An antibody Fv against a non-specific lipid-transfer protein from Juglandaceae

The antibody covers a largely nonpolar surface of this non-specific lipid-transfer protein, where a helix runs into a loop bearing a phenylalanine and neighboring prolines. A second, glycine-containing loop lies alongside.

Target: MERKTNLMAFGLMMMLLILSATTARADLCQDALKSLMPCFAFLTGFSPPPPNAGCCQGAQDVLNKATTSADRKALCVCFKNVIGQGGILPDRAEQLPELCNVKTPVPIRSDVDCDKL

Starting design: VH: EVQLLESGGGLVQPGGSLRLSCAASGFTSDNVVLSWVRQAPGKGLEWVSSIDGIEGDTYYADSVKGRFTISRDNSKNTLYLQMNSLRAEDTAVYYCARTSLLPPSPNESSSVWGQGTTVTVSS VL: QAVLTQPASLSASPGASASLTCTLRSGYNVGDYFIYWYQQKPGSPPQYLLRYLSDSTKQQGSGVPSRFSGSKDASANAGILLISGLQSEDEADYYCMISKDYIGVFGGGTKLTVL

Predicted complex (target, then binder):
């Protein structure tokens, strides 16, 4: 009786840990996109180069949040999905790090293999 | 179907105030830019103000800055323009307009305009 | 000086082509901007036609005929709206627009007459 109860509690804890990790990765992508919202006029072509100061600060903030290899892979997948939906100009997404003087280990392209980061 | 409908125009004296409304249907205002554009009688189009659907940041033409305030109520899907300290040169048809930011559907138009509401500022 | 300059009027015959220009002021590089084009008929609101950045990056408005097209003349620092196969219903006012950081600027408009 006690062993069956402990086994169910362990399984529930493992499920909660998995759900928490998944939620944290979803939160990272959502937070990164919020930080990059000032860039979307530039990225969509509604504004010319260069990106504004708020955009460049947002890009730096995203990179400061990407502290682990898992973070960088999650952001790579996040950006790839957003670019793949259309509306963002691919050339501008690629130019953004250089135009903002932000050195990113995360490529911003739709054709990236995120597992190789 | 996306539709925009302006209201609240009218006759007002110089120095007076007026609030314009733009009811939106067929979309949410979350990831679009909503704008007011005006056209004085016999004249061209003049951009007045915009609000983004992302952070809610607001933008104004120099001619109206400090006098006009753009706002939105997402629960009512409605855009507003509060116009204070009105001048004769503010006399125009006021249009609201929408532009999608992200992500655009392949089938969506990037711009939709309302029918306009007339503001006349006269002593 | 106006940021965008358009000729006040242009006339063309049915079946011909019209080339409407939108010239950017010195200090603006036409290559950097989407040029938005709008059509307005008397008593009606403006209607979006298209936007053009480059041949690889452009958008036609929903339901806008393919005889409307955008281009640029970099040497003139100008956006161009080409209307081919002119029809009587193309008689209208045409406005160009650019934007920066959600701040929009319209040209003065061109009245196209189809004679």
């Amino acid at each position: 009786m006690e062993r069956k109860t402990n086994l169910m509690a362990f399984g529930l804890m493992m499920m909660l840990l998995i759900l928490s990790a998944t939620t944290a990765r979803a939160d990272l992508c959502q937070d990164a996109l919020k930080s990059l919202m000032p860039c979307f006029a530039f990225l969509t072509g509604f504004s010319p180069p260069p990106p504004n100061a708020g955009c460049c600060q947002g890009a730096q903030d995203v990179l400061n949040k990407a502290t682990t290899s898992a973070d960088r892979k999650a952001l790579c997948v996040c950006f790839k999905n957003v670019i793949g939906q259309g509306g963002i100009l691919p050339d501008r997404a690629e130019q953004l790090p250089e135009l903002c003087n932000v050195k990113t280990p995360v490529p911003i392209r739709s054709d990236v293999d995120c597992d190789k980061l | 179907e996306v539709q925009l409908l302006e209201s609240g125009g009218g006759l007002v004296q110089p120095g007076g105030s007026l609030r314009l409304s733009c009811a939106a249907s067929g979309f949410t205002s979350d990831n679009v830019v909503l704008s007011w554009v005006r056209q004085a009688p016999g004249k061209g189009l003049e951009w007045v103000s915009s609000i983004d659907g992302i952070e809610g940041d607001t933008y104004y033409a120099d001619s109206v800055k400090g006098r006009f305030t753009i706002s939105r109520d997402n629960s009512k899907n409605t855009l507003y323009l509060q116009m204070n300290s009105l001048r004769a040169e503010d006399t125009a048809v006021y249009y609201c307009a929408r532009t999608s930011l992200l992500p655009p559907s392949p089938n969506e138009s990037s711009s939709v305009w309302g029918q306009g509401t007339t503001v006349t500022v006269s002593s | 000086q106006a940021v965008l300059t358009q000729p006040a009027s242009l006339s063309a015959s049915p079946g011909a082509s019209a080339s409407l220009t939108c010239t950017l002021r010195s200090g603006y590089n036409v290559g950097d901007y989407f040029i938005y084009w709008y059509q307005q008929k008397p008593g009606s609101p403006p209607q979006y036609l298209l936007r053009y950045l480059s041949d690889s990056t452009k958008q036609q408005g929903s339901g806008v005929p393919s005889r409307f097209s955008g281009s640029k003349d970099a040497s003139a620092n100008a956006g161009i709206l080409l209307i081919s196969g002119l029809q009587s219903e193309d008689e209208a006012d045409y406005y160009c627009m650019i934007s920066k950081d959600y701040i929009g600027v319209f040209g003065g408009g061109t009245k196209l007459t189809v004679l």

All structures and effects on binding described here are computed predictions, not laboratory measurements. Binder residues are marked HC (heavy chain) or LC (light chain), unmarked residues belong to the target, and numbering is sequential along each chain.

The first trial puts glycine in place of LC Tyr102, a CDR-L3 residue that rests against Ala41 and Phe46 and hydrogen-bonds to the Ala41 backbone. The variant is predicted to bind more weakly, so the start remains the running best. No reliable pose emerges, but losing the ring plausibly leaves that nonpolar patch uncovered.

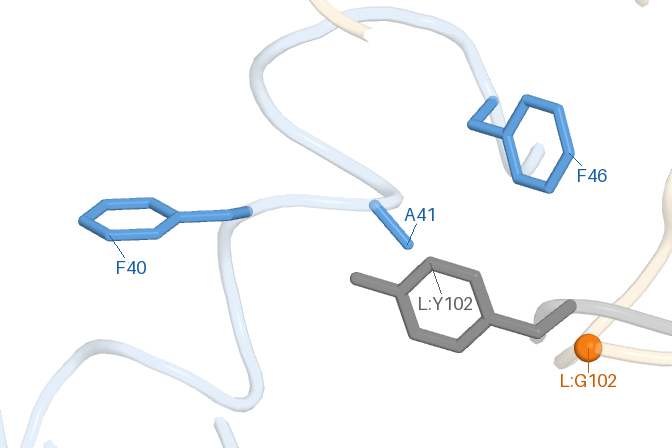
Glycine (orange) in place of LC Tyr102 (gray) is overlaid on the earlier pose beside target Phe40, Ala41 and Phe46 (blue). Each close-up shows one of several predicted models, with close polar atoms joined by dashes; only those that persist from model to model count as bonds in the text.

The second trial combines isoleucine in place of LC Arg51, a framework residue grazing Thr44, with threonine in place of LC Ser99, which touches Phe46 from CDR-L3 and hydrogen-bonds to its backbone. The pair is predicted to bind more weakly and is dropped. The complex is too uncertain to interpret, and neither mutation can be blamed alone.

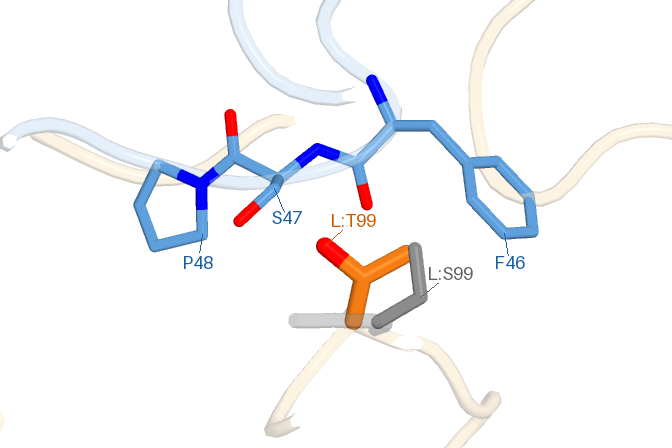
Threonine in place of LC Ser99, overlaid on the earlier pose, is shown with Phe46, Ser47 and Pro48.

Next comes glutamine in place of HC Glu55, in CDR-H2, where the glutamate only brushes Lys34 and Met37. This design is predicted to bind more tightly and becomes the running best. The glutamine settles against Met37 and Pro38, probably because a neutral amide is easier than a carboxylate to remove from water beside nonpolar side chains.

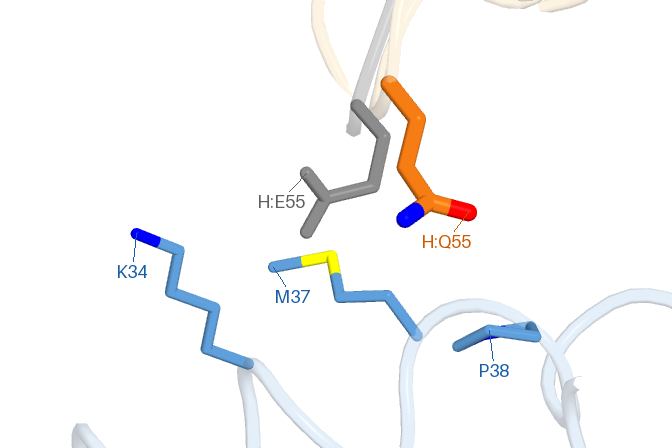
Glutamine in place of HC Glu55 is shown with Lys34, Met37 and Pro38.

The fourth trial puts aspartate in place of LC Tyr33, whose ring meets Pro48 from CDR-L1, and threonine in place of LC Ser99, which lies against Phe46. Predicted to bind much more weakly, the variant is set aside. It adopts a different pose, with LC Thr99 still on Phe46 and LC Asp33 lacking a stable partner. A short, charged side chain is likely a poor substitute for a ring against proline, although the trial does not isolate it.

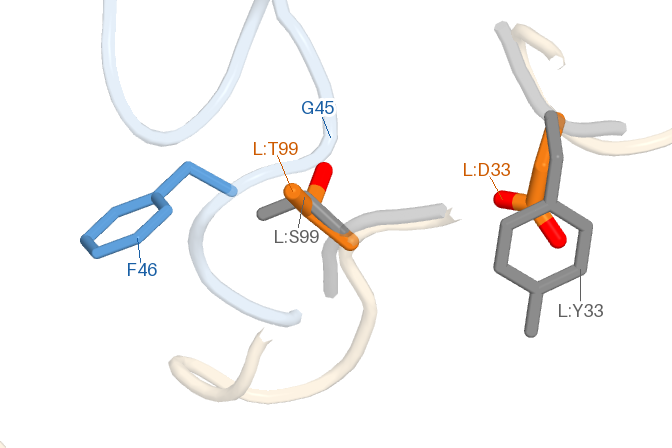
Aspartate in place of LC Tyr33 and threonine in place of LC Ser99 appear with Gly45 and Phe46, the old binder overlaid on the new pose.

The fifth trial introduces arginine in place of both LC Ser99 and LC Tyr102, which share Phe46, the tyrosine also reaching Ala41. The result is predicted to bind much more weakly and is discarded. It cannot be placed on the target with confidence, but long, positively charged side chains presumably suit the surroundings of a phenyl ring poorly.

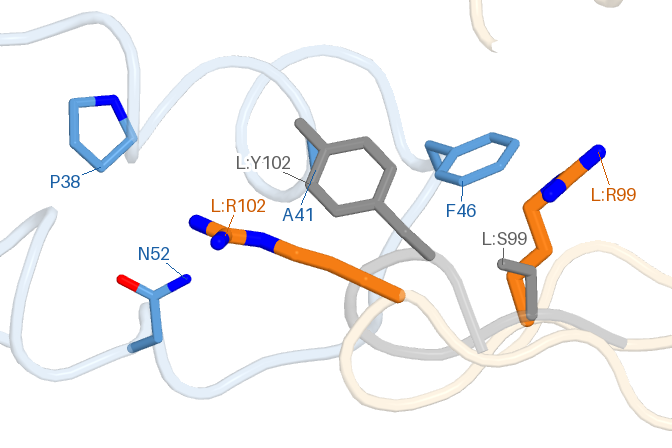
Arginines in place of LC Ser99 and LC Tyr102 are overlaid on the earlier pose with Pro38, Ala41, Phe46 and Asn52.

In the sixth trial, threonine stands in place of LC Tyr33, the partner of Pro48, and glycine in place of LC Tyr102, the partner of Ala41 and Phe46. This variant is predicted to bind more weakly and is not kept. The pose shifts: LC Gly102 forms a backbone-to-backbone hydrogen bond with Phe46, while LC Thr33 holds no lasting contact. The heavy chain gains contacts with Phe40, Thr44 and Gln85, but other binder contacts with Phe46, Pro49 and Gly87 lapse. The rearrangement apparently cannot make up for the missing rings.

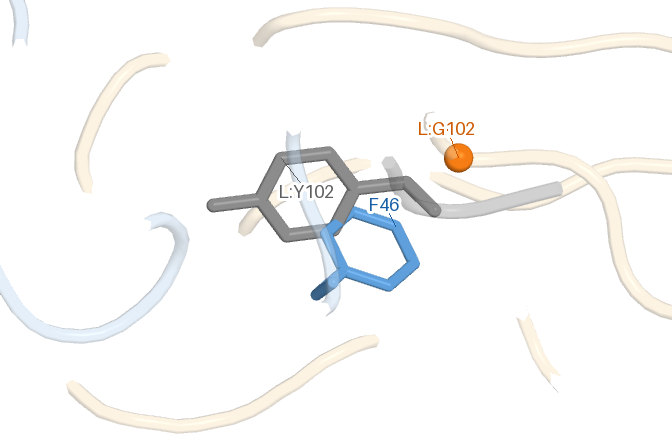
Glycine in place of LC Tyr102 appears with Phe46, the old binder overlaid on the new pose.

The seventh trial tests arginine alone in place of LC Ser99, beside Phe46. It is predicted to bind more weakly, and the running best stands. The arginine still touches Phe46, but LC Tyr36 no longer does, and the backbone hydrogen bond between LC Asp32 and Arg92 disappears. Its bulk or charge may disturb the seating of the light chain.

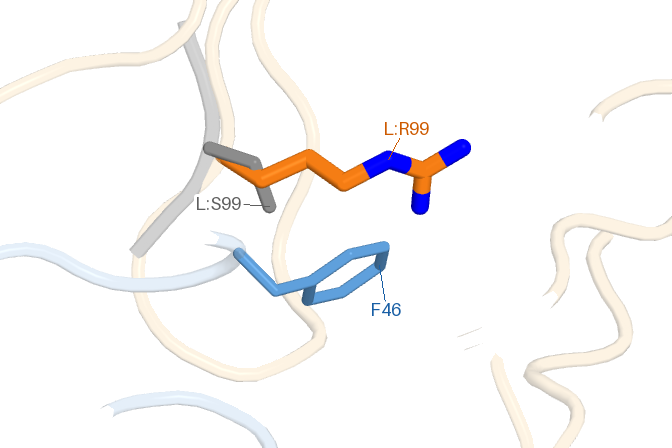
Arginine in place of LC Ser99 is shown with Phe46.

The eighth trial pairs valine in place of LC Thr57, which meets Leu89 from CDR-L2, with threonine in place of LC Ser99, against Phe46. The combination is predicted to bind more tightly, and both mutations are carried forward. In a shifted pose, LC Val57 stays on Leu89, while LC Thr99 touches Phe46 and hydrogen-bonds to its backbone. HC Asn31 reaches Phe40, and LC Tyr36 leaves Phe46. Valine offers a methyl where threonine has a hydroxyl, which should suit a leucine, but the credit cannot be divided. Since LC Thr99 is tolerated here, its companion mutations are the likelier causes of the losses in the second and fourth trials.

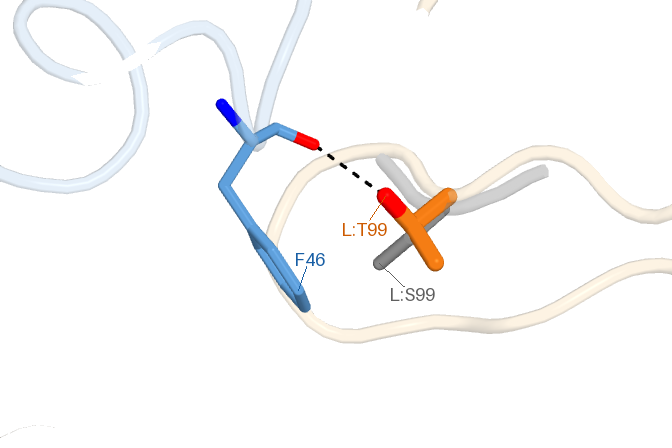
Threonine in place of LC Ser99 is shown with Phe46.

Phenylalanine in place of LC Tyr102 next removes the hydroxyl from the ring covering Ala41 and Phe46. The variant is predicted to bind about as tightly, and tyrosine is retained. Both contacts persist, suggesting that the ring does most of the work.

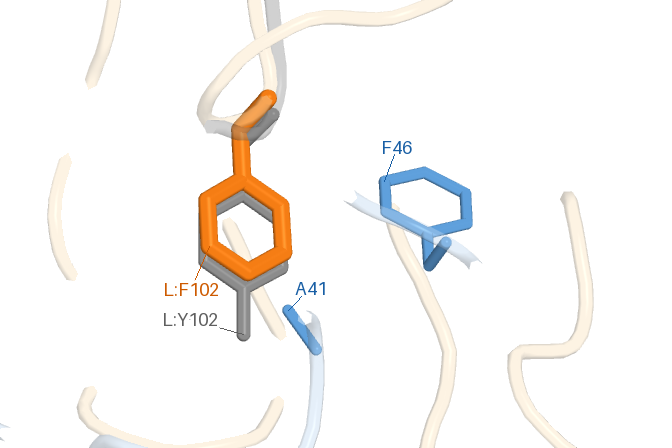
Phenylalanine in place of LC Tyr102 appears with Ala41 and Phe46, the old binder overlaid on the new pose.

The tenth trial puts phenylalanine in place of LC Tyr33, on Pro48, and glutamate in place of LC Asp101, a CDR-L3 residue hydrogen-bonded to Ser47. Predicted to bind more tightly, this becomes the running best. The pose shifts, renewing the contact of HC Gln55 with Pro38. LC Phe33 stays on Pro48, and LC Glu101 keeps the bonds to Ser47 while also touching and hydrogen-bonding to Asn52. The longer reach of glutamate may explain the gain, though neither mutation is tested separately.

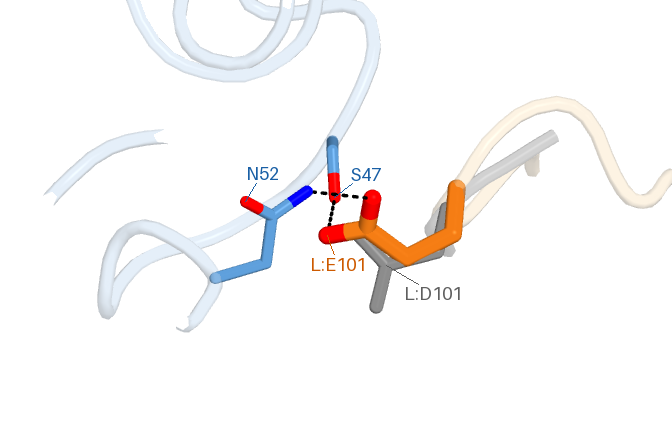
Glutamate in place of LC Asp101 is shown with Ser47 and Asn52.

The eleventh trial has tryptophan in place of LC Phe34, a CDR-L1 ring lying over Gly45. It is predicted to bind much more weakly and is rejected. The tryptophan keeps Gly45 and adds a hydrogen bond to the Thr44 backbone, and HC Pro103 reaches Gly86. However, HC Asn31, HC Leu101 and HC Leu102 all lose Phe40. The larger ring seems to gain its local bond at the expense of heavy-chain packing on the helix.

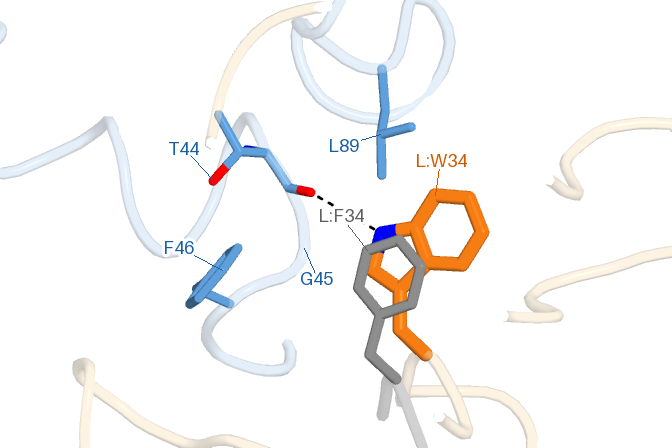
Tryptophan in place of LC Phe34 is shown with Thr44, Gly45, Phe46 and Leu89.

Then comes tyrosine in place of HC Gln55, which lies against Met37 and Pro38. This variant is predicted to bind much more weakly, so glutamine stays. The tyrosine retains only Pro38. A rigid ring may fit the helix less well, although the lost contact hardly explains so large an effect.

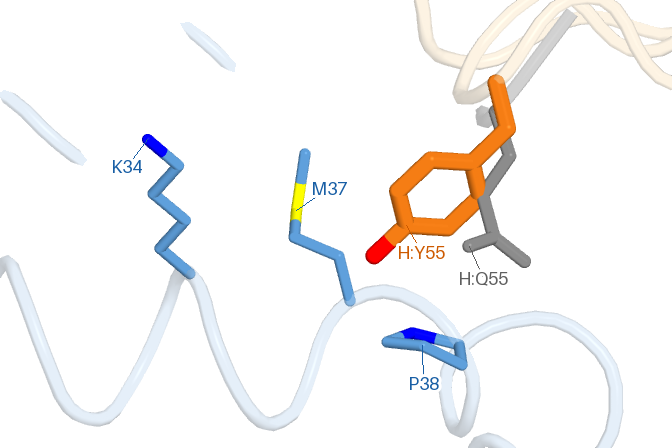
Tyrosine in place of HC Gln55 appears with Lys34, Met37 and Pro38, the old binder overlaid on the new pose.

The thirteenth trial puts asparagine in place of both HC Ile54, which covers Met37 and Phe40 from CDR-H2, and HC Leu101, which spans Phe40, Thr44 and Phe46 from CDR-H3. The design is predicted to bind much more weakly and is dropped. HC Asn54 keeps only Met37, and HC Asn101 finds no consistent partner. As the pose shifts, HC Pro104 meets Thr44 and Gly87 and LC Lys100 forms a backbone hydrogen bond with Phe46, but further heavy-chain contacts with Pro38, Phe40 and Phe46 vanish. Polar amides probably cannot replace this hydrophobic packing, though the share of each is unknown.

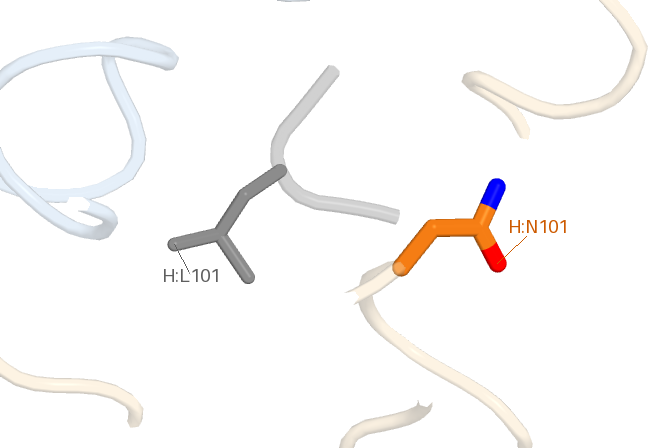
Asparagine in place of HC Leu101 appears with the old binder overlaid on the new pose and no target residue near enough to draw.

The fourteenth trial combines alanine in place of HC Leu101, on Phe40, Thr44 and Phe46, with proline in place of LC Tyr102, on Ala41 and Phe46. It is predicted to bind much more weakly, leaving the running best unchanged. No dependable pose is found. Both mutations remove bulk around Phe46, a likely cost, and proline may also distort CDR-L3.

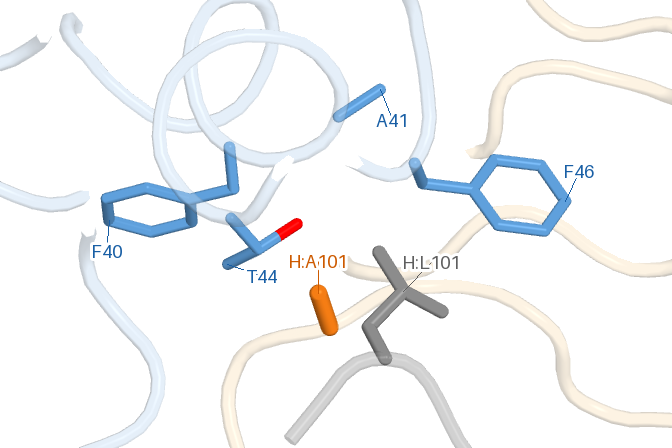
Alanine in place of HC Leu101 is overlaid on the earlier pose with Phe40, Ala41, Thr44 and Phe46.

The best design overall is that of the tenth trial, carrying HC Gln55, LC Phe33, LC Val57, LC Thr99 and LC Glu101. It is predicted to bind much more tightly than the start, and its interface is modelled with moderate confidence.

Final design: VH: EVQLLESGGGLVQPGGSLRLSCAASGFTSDNVVLSWVRQAPGKGLEWVSSIDGIQGDTYYADSVKGRFTISRDNSKNTLYLQMNSLRAEDTAVYYCARTSLLPPSPNESSSVWGQGTTVTVSS VL: QAVLTQPASLSASPGASASLTCTLRSGYNVGDFFIYWYQQKPGSPPQYLLRYLSDSVKQQGSGVPSRFSGSKDASANAGILLISGLQSEDEADYYCMITKEYIGVFGGGTKLTVL

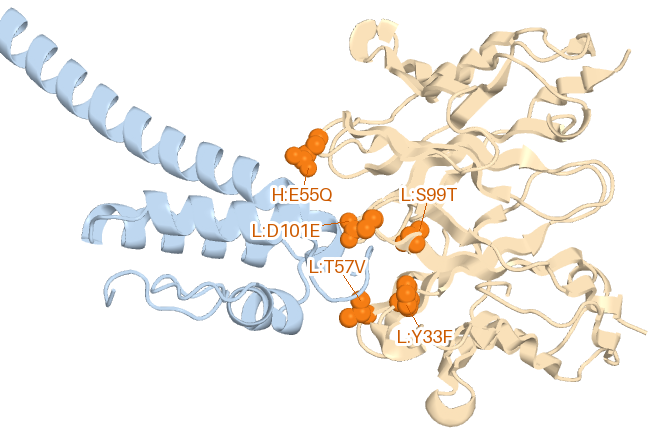
The final complex shows the target in pale blue and the binder in pale orange, with side chains that differ from the start as orange spheres.

The predictions favor a binder that covers Phe40 and Phe46 with nonpolar side chains: isoleucine at HC 54, leucine at HC 101, and tyrosine or phenylalanine at LC 102. Around this core they favor an aromatic ring at LC 33 against Pro48, phenylalanine at LC 34 over Gly45, and neutral, flexible glutamine at HC 55 beside Met37 and Pro38. With support only from paired mutations, they also favor valine at LC 57 against Leu89, threonine at LC 99 for the Phe46 backbone, and glutamate at LC 101 for Ser47 and Asn52. They disfavor arginine beside Phe46, small or polar replacements for the rings and hydrophobic core, and the added bulk of tryptophan at LC 34 or tyrosine at HC 55.